# Reviewing an antibody interface with 2-aminomuconate deaminase

The site on this fungal 2-aminomuconate deaminase posed a mixed chemical problem. Helices rich in acidic side chains lay beside a proline-rich loop and patches of exposed hydrophobic surface, so a binder had to cover nonpolar groups without leaving polar ones buried and unpaired.

Target sequence: MSLNGTAYVAQPDAPEPLFHYPQARLAPETPHRVLYVSGIACNRPDGTWPGVSENKNGILSLDIREQTAAALDNIDTIIKSATGGKASVKNLIEATVYIVDMGRDYVGMNEAWNEVFPTRAVAPARATIGVKQLPDPRMIVEIKGSAVVQL

Starting antibody Fv: VH: QVQLVQSGAEVKKPGASVKVSCKASGYTSMYMIISWVRQAPGQGIEWMGWILQVFDYANYAQKVQGRVTMTTDRSTSTAYMDLRSLRSDDTAVYYCARGIYGDGDSPTSSYYMAVWGQGTTVTVSS VL: DVVMTQSPLSLPVTLGQPASISCRSSQSLKSFFGTQYLNWFQQRPGQSPRRLIYKGSNRSSGVPDRFSGSGSGTDFTLKISRVEAEDVGFYYCMQDRYDPFTFGGGTKVEIK

In silico complex, binder last:
Amino acid sequence: MSLNGTAYVAQPDAPEPLFHYPQARLAPETPHRVLYVSGIACNRPDGTWPGVSENKNGILSLDIREQTAAALDNIDTIIKSATGGKASVKNLIEATVYIVDMGRDYVGMNEAWNEVFPTRAVAPARATIGVKQLPDPRMIVEIKGSAVVQL
Amino acid sequence: QVQLVQSGAEVKKPGASVKVSCKASGYTSMYMIISWVRQAPGQGIEWMGWILQVFDYANYAQKVQGRVTMTTDRSTSTAYMDLRSLRSDDTAVYYCARGIYGDGDSPTSSYYMAVWGQGTTVTVSS
Amino acid sequence: DVVMTQSPLSLPVTLGQPASISCRSSQSLKSFFGTQYLNWFQQRPGQSPRRLIYKGSNRSSGVPDRFSGSGSGTDFTLKISRVEAEDVGFYYCMQDRYDPFTFGGGTKVEIK
Repeated sequence: MSLNGTAYVAQPDAPEPLFHYPQARLAPETPHRVLYVSGIACNRPDGTWPGVSENKNGILSLDIREQTAAALDNIDTIIKSATGGKASVKNLIEATVYIVDMGRDYVGMNEAWNEVFPTRAVAPARATIGVKQLPDPRMIVEIKGSAVVQL
Repeated sequence: QVQLVQSGAEVKKPGASVKVSCKASGYTSMYMIISWVRQAPGQGIEWMGWILQVFDYANYAQKVQGRVTMTTDRSTSTAYMDLRSLRSDDTAVYYCARGIYGDGDSPTSSYYMAVWGQGTTVTVSS
Repeated sequence: DVVMTQSPLSLPVTLGQPASISCRSSQSLKSFFGTQYLNWFQQRPGQSPRRLIYKGSNRSSGVPDRFSGSGSGTDFTLKISRVEAEDVGFYYCMQDRYDPFTFGGGTKVEIK
């Protein structure tokens, strides 16, 4: 049993897919609480913006792999802080990924995601949704989700 | 077993176009990425871009952008690379390559260039 | 663009002896979580490239265990523990962390 409940995988004998998420997850049967995490992007409390750089002409370079990794790391920090270290990003049971440019960035987002969730069996249940814009033009990805915190 | 079979050699004049095909056996997913590279005679390997079928999105190398179009046809499991306004320095062997799903021997899936086609020689001469 | 520099450019080897090929990148290929976005390819004479190593050190399916990849950040090495006749050809490193994906210039391995 993984930290985020039990995965339902429709074809459990099929090869591991390129993009890790199960068809569903059941919450743990043991006593637990649900932590609801707000939409989190790459920007950090110290004012840094991983995955954002600017050349001398003011043109932004936005890196989907770095922004996704930073968002998941920020979520990890939030969950750890809110739970006194009892839970982490590995406790995410469901997530929604908001992405500004699906065609350009779907693969890179999943590369970073798969580094955190190495199999579909441990990954949160997930939706990925294309959006027109996020609340800062530097953001190309934002992640919202819920974690289970076992008691 | 995954195999990529490319179309045959082409001889073209400067200014013409060439369209190289790449047919996958066992191609079962719209989420698989097909990459295109080329290798000029006696030279190293140059990345041209990749295409993701599900979104009809191609990521082109800047040096060929504007002259190349990458497409796929799901019904035939075939990817295409169309290079226009050919020049003599476009003479090369063109390869397609794709990612691969994880299995018991290689449990981690791989997005790019795990399996390669046999190559298509394109010669551009006056 | 990330520049990939291989050395040596030519590597004459004796059958049964080890061989080592170096690849250096102009930028770190280490991801946020530490994954090395560095690959190695073999191209035997007259053949298409074949992937040997991905993500710095993972052997592709069907690649003999005499091939190993190591290194981190900007410095990477492909090793062949005991060279066999079939190992003759060109070897390329490639980075897939940054667009455009870029290859090293290649190393020719040949039998002395």

HC and LC mark the antibody's heavy and light chains, each numbered sequentially, and residues without either label belong to the target. All structures and binding outcomes here were computed predictions, and none was measured in an experiment.

## 1. LC position 101

The first candidate changed LC phenylalanine 101 to isoleucine in CDR-L3, where the ring had only grazed Arg65. With this swap, the binder was predicted to bind much like the starting design, which remained the best design so far. LC Ile101 made no lasting contact, suggesting that the ring's touch had mattered little.

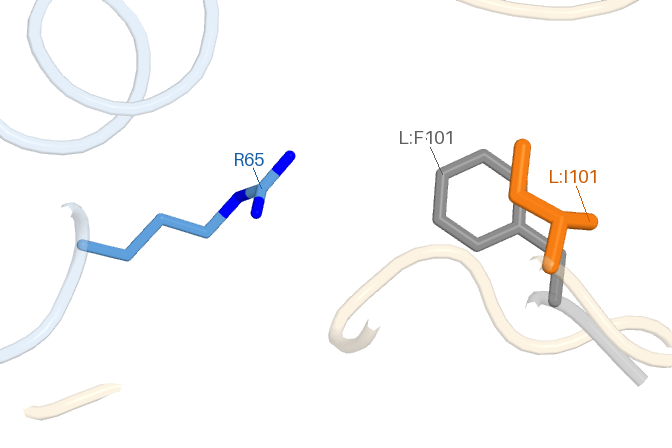
LC phenylalanine 101 to isoleucine beside Arg65, with the old side chain gray, the new one orange and the target blue. Throughout, dashed lines are the polar contacts of just the one model drawn; the text follows the consensus of the predictions, so the two can differ.

## 2. HC positions 33 and 50

HC isoleucine 33 to valine was paired with HC tryptophan 50 to tyrosine. The isoleucine had rested on Val107, while the tryptophan had brushed Gly103, Arg104 and Val107.

When both were introduced, predicted binding stayed about the same, and neither was kept. The smaller residues drew back from the target, and HC Tyr112 lost its hydrogen bonds to Arg65 and Glu111. HC Tyr111 and HC Tyr112 now packed on Val107, perhaps compensating.

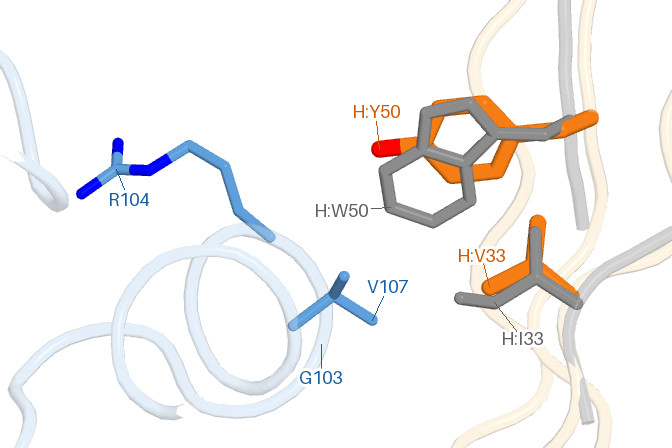
HC isoleucine 33 to valine and HC tryptophan 50 to tyrosine, with Gly103, Arg104 and Val107.

## 3. HC positions 109 and 112

This candidate combined HC serine 109 to threonine with HC tyrosine 112 to glycine in CDR-H3. The serine had hydrogen-bonded to the backbone of Glu16 and Pro17 and touched Leu18; the tyrosine had bonded to Arg65 and Glu111.

The complex was predicted to form about as readily, and the pair was set aside. Neither new residue held a contact, and HC Tyr111 shifted from Leu18, Phe19 and Asn114 toward Val107 and Gly108. The contacts did not explain why so much loss was tolerated.

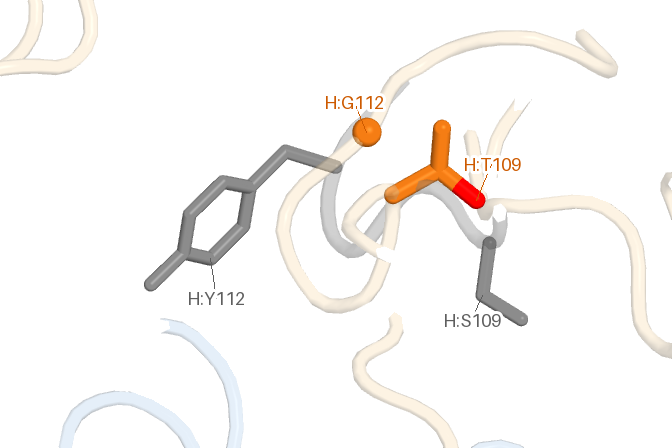
HC serine 109 to threonine and HC tyrosine 112 to glycine, with the old binder overlaid on the new pose and no target residue close enough to draw.

## 4. LC position 32

LC phenylalanine 32 to arginine altered a CDR-L1 residue lying along a helix, against Glu66, Ala69, Ala70 and Asp73. The swap left modelled binding level with the best design so far and was not retained. LC Arg32 formed salt bridges with Glu66 and Asp73 and still touched Ala69. Charge pairing on this acidic surface apparently repaid the lost aromatic packing, but no more.

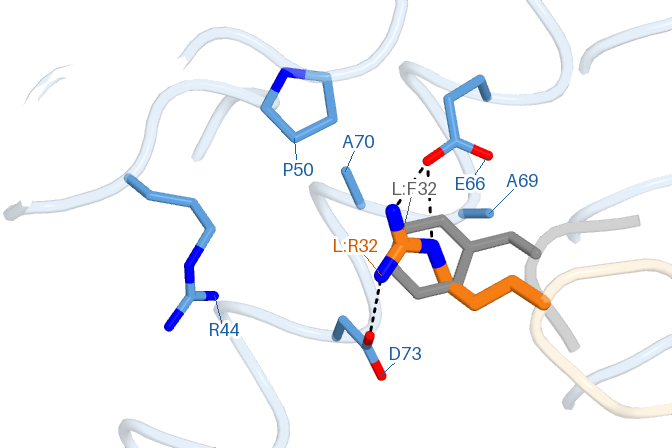
LC phenylalanine 32 to arginine, with Glu66, Ala69, Ala70 and Asp73 among the target residues drawn.

## 5. HC position 102 and LC position 32

HC glycine 102 to leucine accompanied LC phenylalanine 32 to histidine. The glycine had skimmed Pro15 and Glu16, and the phenylalanine had covered the helix from Glu66 to Asp73.

With these replacements, binding was predicted to weaken, so both were dropped. LC His32 touched only Ala69, offering neither phenylalanine's broad packing nor arginine's salt bridges. HC Leu102 found no steady partner, and other HC contacts with Pro15, Glu16 and Leu18 disappeared, possibly because its bulk disturbed CDR-H3. Either replacement could have been responsible.

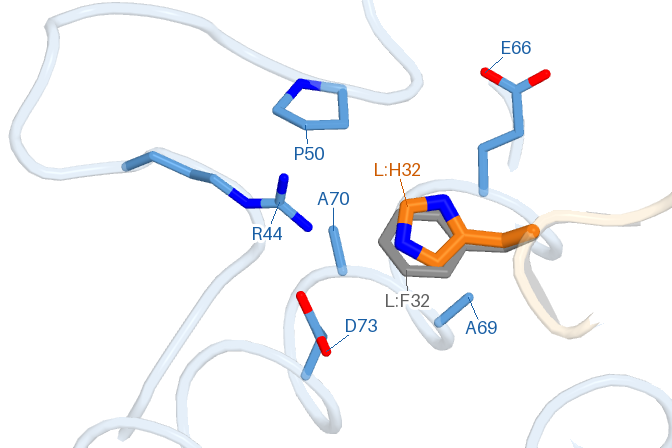
LC phenylalanine 32 to histidine, near Glu66, Ala69, Ala70 and Asp73.

## 6. HC position 33

HC isoleucine 33 to valine was tried alone, shortening the CDR-H1 side chain that sat on Val107. The modelled complex formed about as readily as before, and isoleucine stayed. HC Val33 scarcely reached Val107, but HC Tyr111 packed there, which may have covered the gap. HC Tyr112 again lost its hydrogen bonds, while the CDR-L3 backbone gained bonds to Arg65.

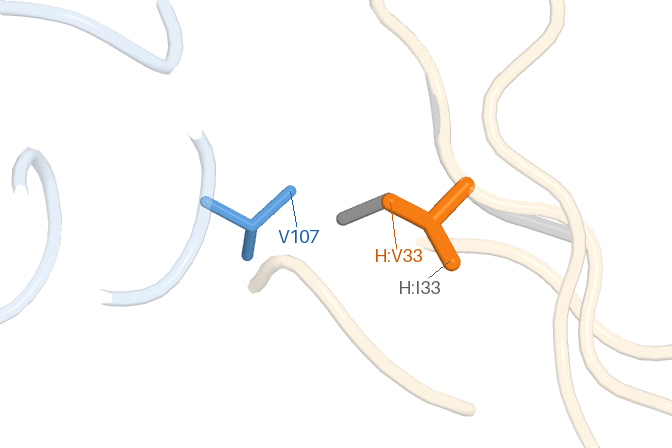
HC isoleucine 33 to valine, next to Val107.

## 7. HC positions 101 and 107

The replacements were HC tyrosine 101 to arginine and HC proline 107 to arginine. The tyrosine had packed against Pro15 and Leu18, and the proline had lightly touched Glu16.

Swapping in both gave a predicted binder comparable to the best design so far, and they were not adopted. HC Arg101 preserved the packing, plausibly through its long aliphatic stem. HC Arg107 only brushed His20 and Pro118, and neither added charge found a salt bridge.

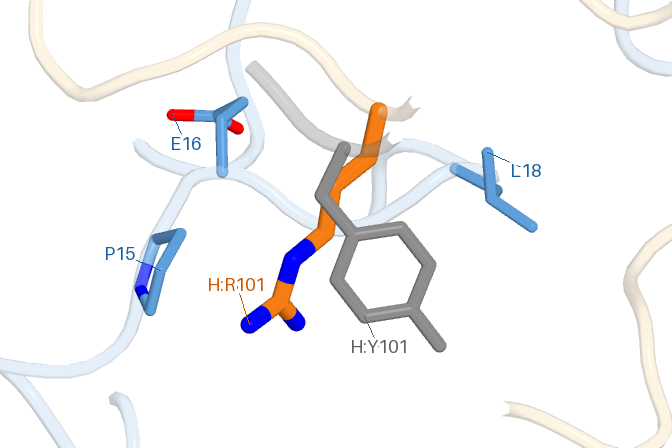
HC tyrosine 101 to arginine, with Pro15, Glu16 and Leu18.

## 8. HC position 32

HC methionine 32 to aspartate put a short acid in place of a CDR-H1 side chain that had packed on Leu18. Once it was introduced, predicted binding improved, making this the best design so far.

HC Asp32 itself hardly touched Leu18. Elsewhere, HC Tyr27 gained packing on Pro15, HC Leu52 reached Tyr106, and the LC Phe32 backbone bonded to Glu66. The benefit was therefore probably indirect, perhaps from neighbouring loops settling differently.

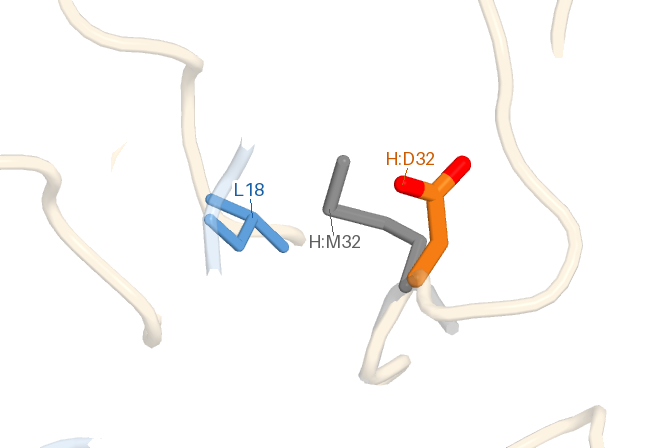
HC methionine 32 to aspartate, beside Leu18.

## 9. HC positions 52 and 101

HC leucine 52 to alanine was combined with HC tyrosine 101 to threonine. The CDR-H2 leucine had covered Tyr106 and Val107, and the tyrosine Pro15 and Leu18.

The complex was predicted to form less readily, and the pair was discarded. Both shorter residues made only glancing contacts, HC Tyr31 left Tyr106, and HC Tyr111 lost its bond to Asn114. Reduced hydrophobic coverage was a likely cause, though the two replacements could not be judged separately.

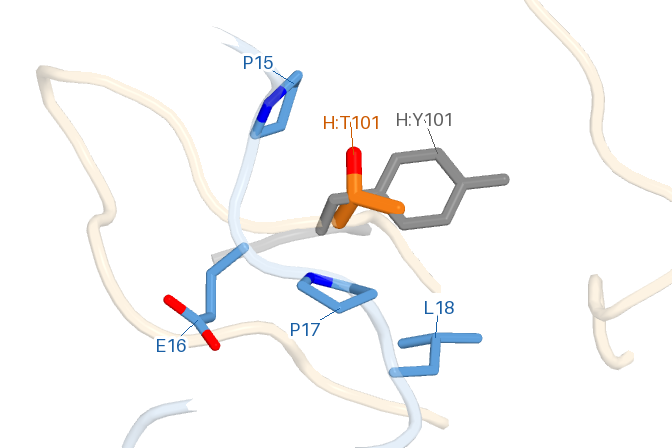
HC tyrosine 101 to threonine, with Pro15, Glu16, Pro17 and Leu18.

## 10. HC position 104

HC glycine 104 to proline restricted a CDR-H3 position that had no steady target contact. This swap left predicted binding about where it was, so glycine remained. The proline also made no stable contact. HC Tyr111 gained contacts with Val107 and Asn110, evidently without much net effect.

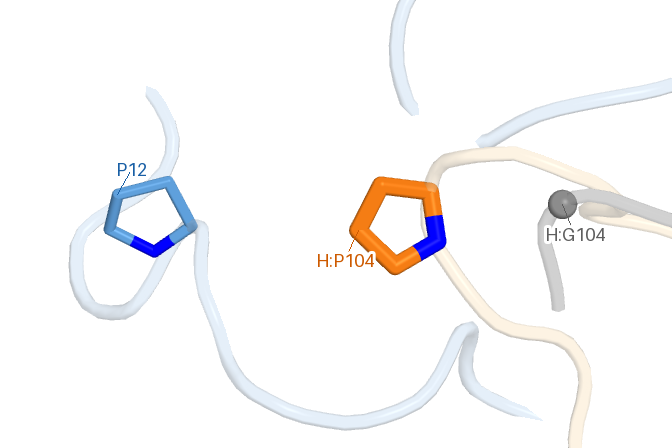
HC glycine 104 to proline near Pro12, with the old binder overlaid on the new pose.

## 11. HC position 31

HC tyrosine 31 to glutamate removed a CDR-H1 ring that had packed on Phe19 and Tyr106. With glutamate introduced, modelled binding strengthened, and this candidate, which also carried HC Asp32, became the best design so far.

HC Glu31 hydrogen-bonded to the Leu18 backbone while packing on Leu18 and Phe19. HC Leu52 moved from Tyr106 to Phe19, and HC Tyr111 reached Val107. Glutamate probably suited this loop because its carboxylate could accept a backbone hydrogen bond while its methylenes lay against nonpolar side chains.

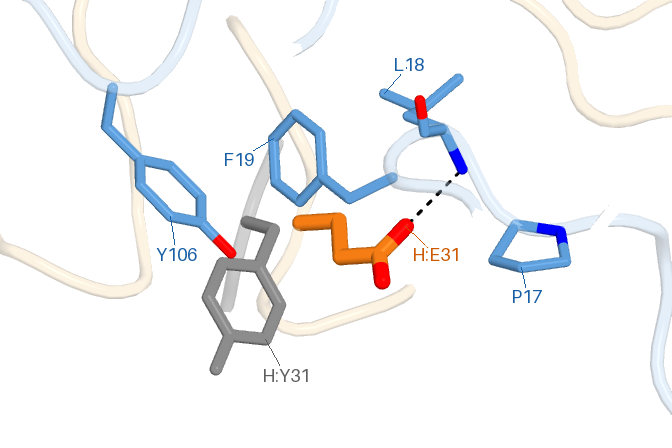
HC tyrosine 31 to glutamate, with Pro17, Leu18, Phe19 and Tyr106.

## 12. LC position 31

LC serine 31 to leucine removed a CDR-L1 hydroxyl that had bonded to Glu115. The complex was expected to form just as readily, and the replacement was not carried forward. LC Leu31 packed against Arg65, Ala112 and Glu115, so added packing seemed to balance the lost hydrogen bond.

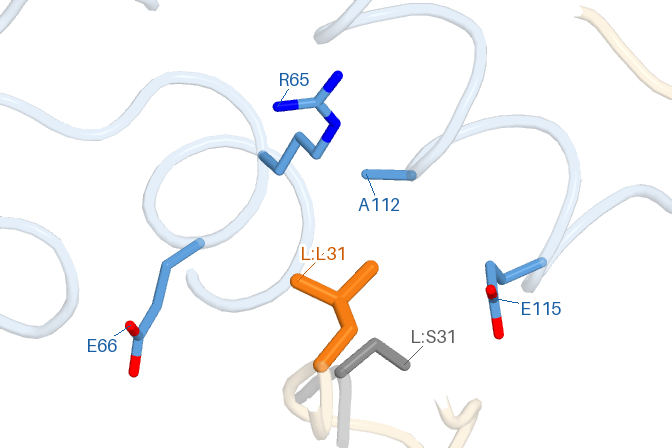
LC serine 31 to leucine, with Arg65, Glu66, Ala112 and Glu115.

## 13. HC position 52

HC leucine 52 to methionine changed the side chain then bridging Phe19 and Val107. The swap produced a weaker predicted binder, so leucine was retained. HC Met52 kept Val107 but exchanged Phe19 for Tyr106. Hydrophobicity alone appeared insufficient: branched leucine may have filled this space better than flexible methionine or, earlier, small alanine.

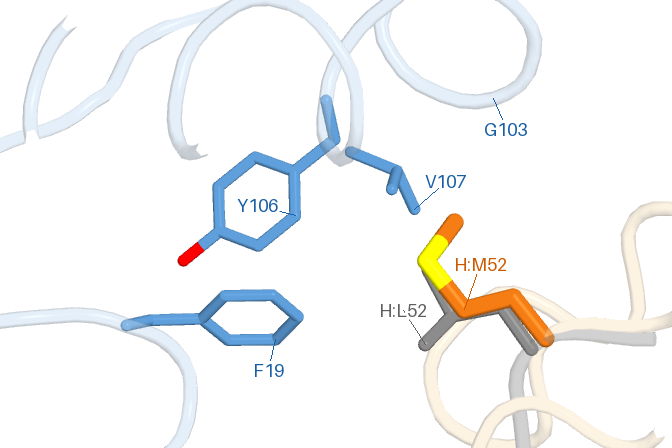
HC leucine 52 to methionine, with Phe19, Gly103, Tyr106 and Val107.

## 14. HC positions 103 and 104

HC aspartate 103 to proline was paired with HC glycine 104 to proline. Neither original residue had steadily touched the target. With both introduced, predicted binding improved, and the pair was kept.

HC Pro104 packed on Asp13, HC Pro103 grazed Glu16, and HC Pro107 settled against Pro118. The HC Asp105 backbone bonded to Glu16, although this brought their negative charges close. The prolines may have stiffened CDR-H3 in a suitable shape, and removing an acid near the acidic loop may have helped. HC Pro104 alone had made little difference in an earlier background, while HC Pro103 was never tested alone.

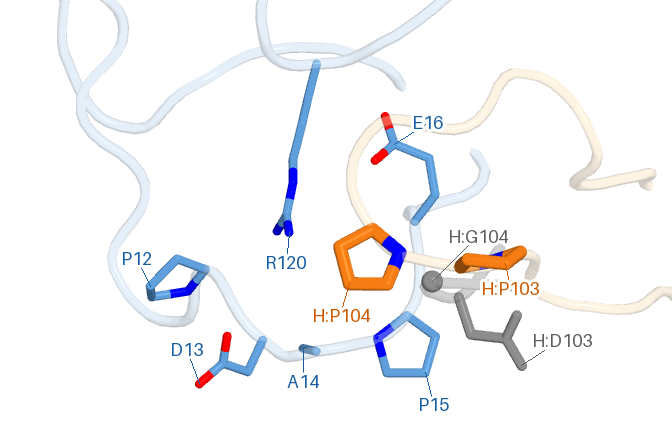
HC aspartate 103 to proline and HC glycine 104 to proline, with the old binder overlaid on the new pose near Pro12 to Glu16 and Arg120.

## The resulting design

Candidate 14 was the best overall, carrying HC Glu31, Asp32, Pro103 and Pro104. It was predicted to bind far better than the start, with a confidently modelled interface.

Final sequence: VH: QVQLVQSGAEVKKPGASVKVSCKASGYTSMEDIISWVRQAPGQGIEWMGWILQVFDYANYAQKVQGRVTMTTDRSTSTAYMDLRSLRSDDTAVYYCARGIYGPPDSPTSSYYMAVWGQGTTVTVSS VL: DVVMTQSPLSLPVTLGQPASISCRSSQSLKSFFGTQYLNWFQQRPGQSPRRLIYKGSNRSSGVPDRFSGSGSGTDFTLKISRVEAEDVGFYYCMQDRYDPFTFGGGTKVEIK

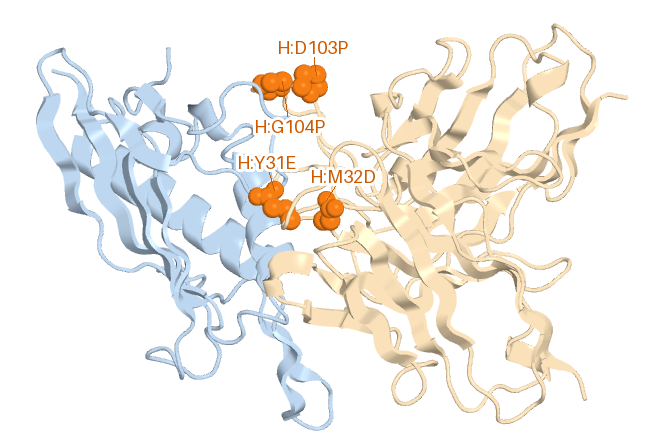
The final complex, with the target pale blue, the binder pale orange and side chains differing from the start as orange spheres.

## What the predictions favored at this site

Along the target's Asp13 to Phe19 loop, the predictions favored backbone hydrogen bonding combined with packing: glutamate at HC 31, aspartate over methionine beside it, a long or aromatic side chain at HC 101, and paired prolines at HC 103 and 104. Leucine at HC 52 bridged Phe19 and Val107. HC Tyr111 spanned the loop and the neighbouring helix, and HC Phe55 and HC Tyr57 covered the patch from Met102 to Tyr106, though these residues were never varied.

On the acidic helices, LC 32 accepted either phenylalanine's packing or arginine's salt bridges. LC Ser31, Thr35 and Tyr37 bonded to Glu115, although the serine was replaceable, and LC Arg97 paired with Asp63 and Glu66.

The predictions argued against methionine at HC 52, against shrinking HC 52 and 101 together, and against combining HC Leu102 with LC His32. Adding arginines brought no predicted gain, despite the target's many acids.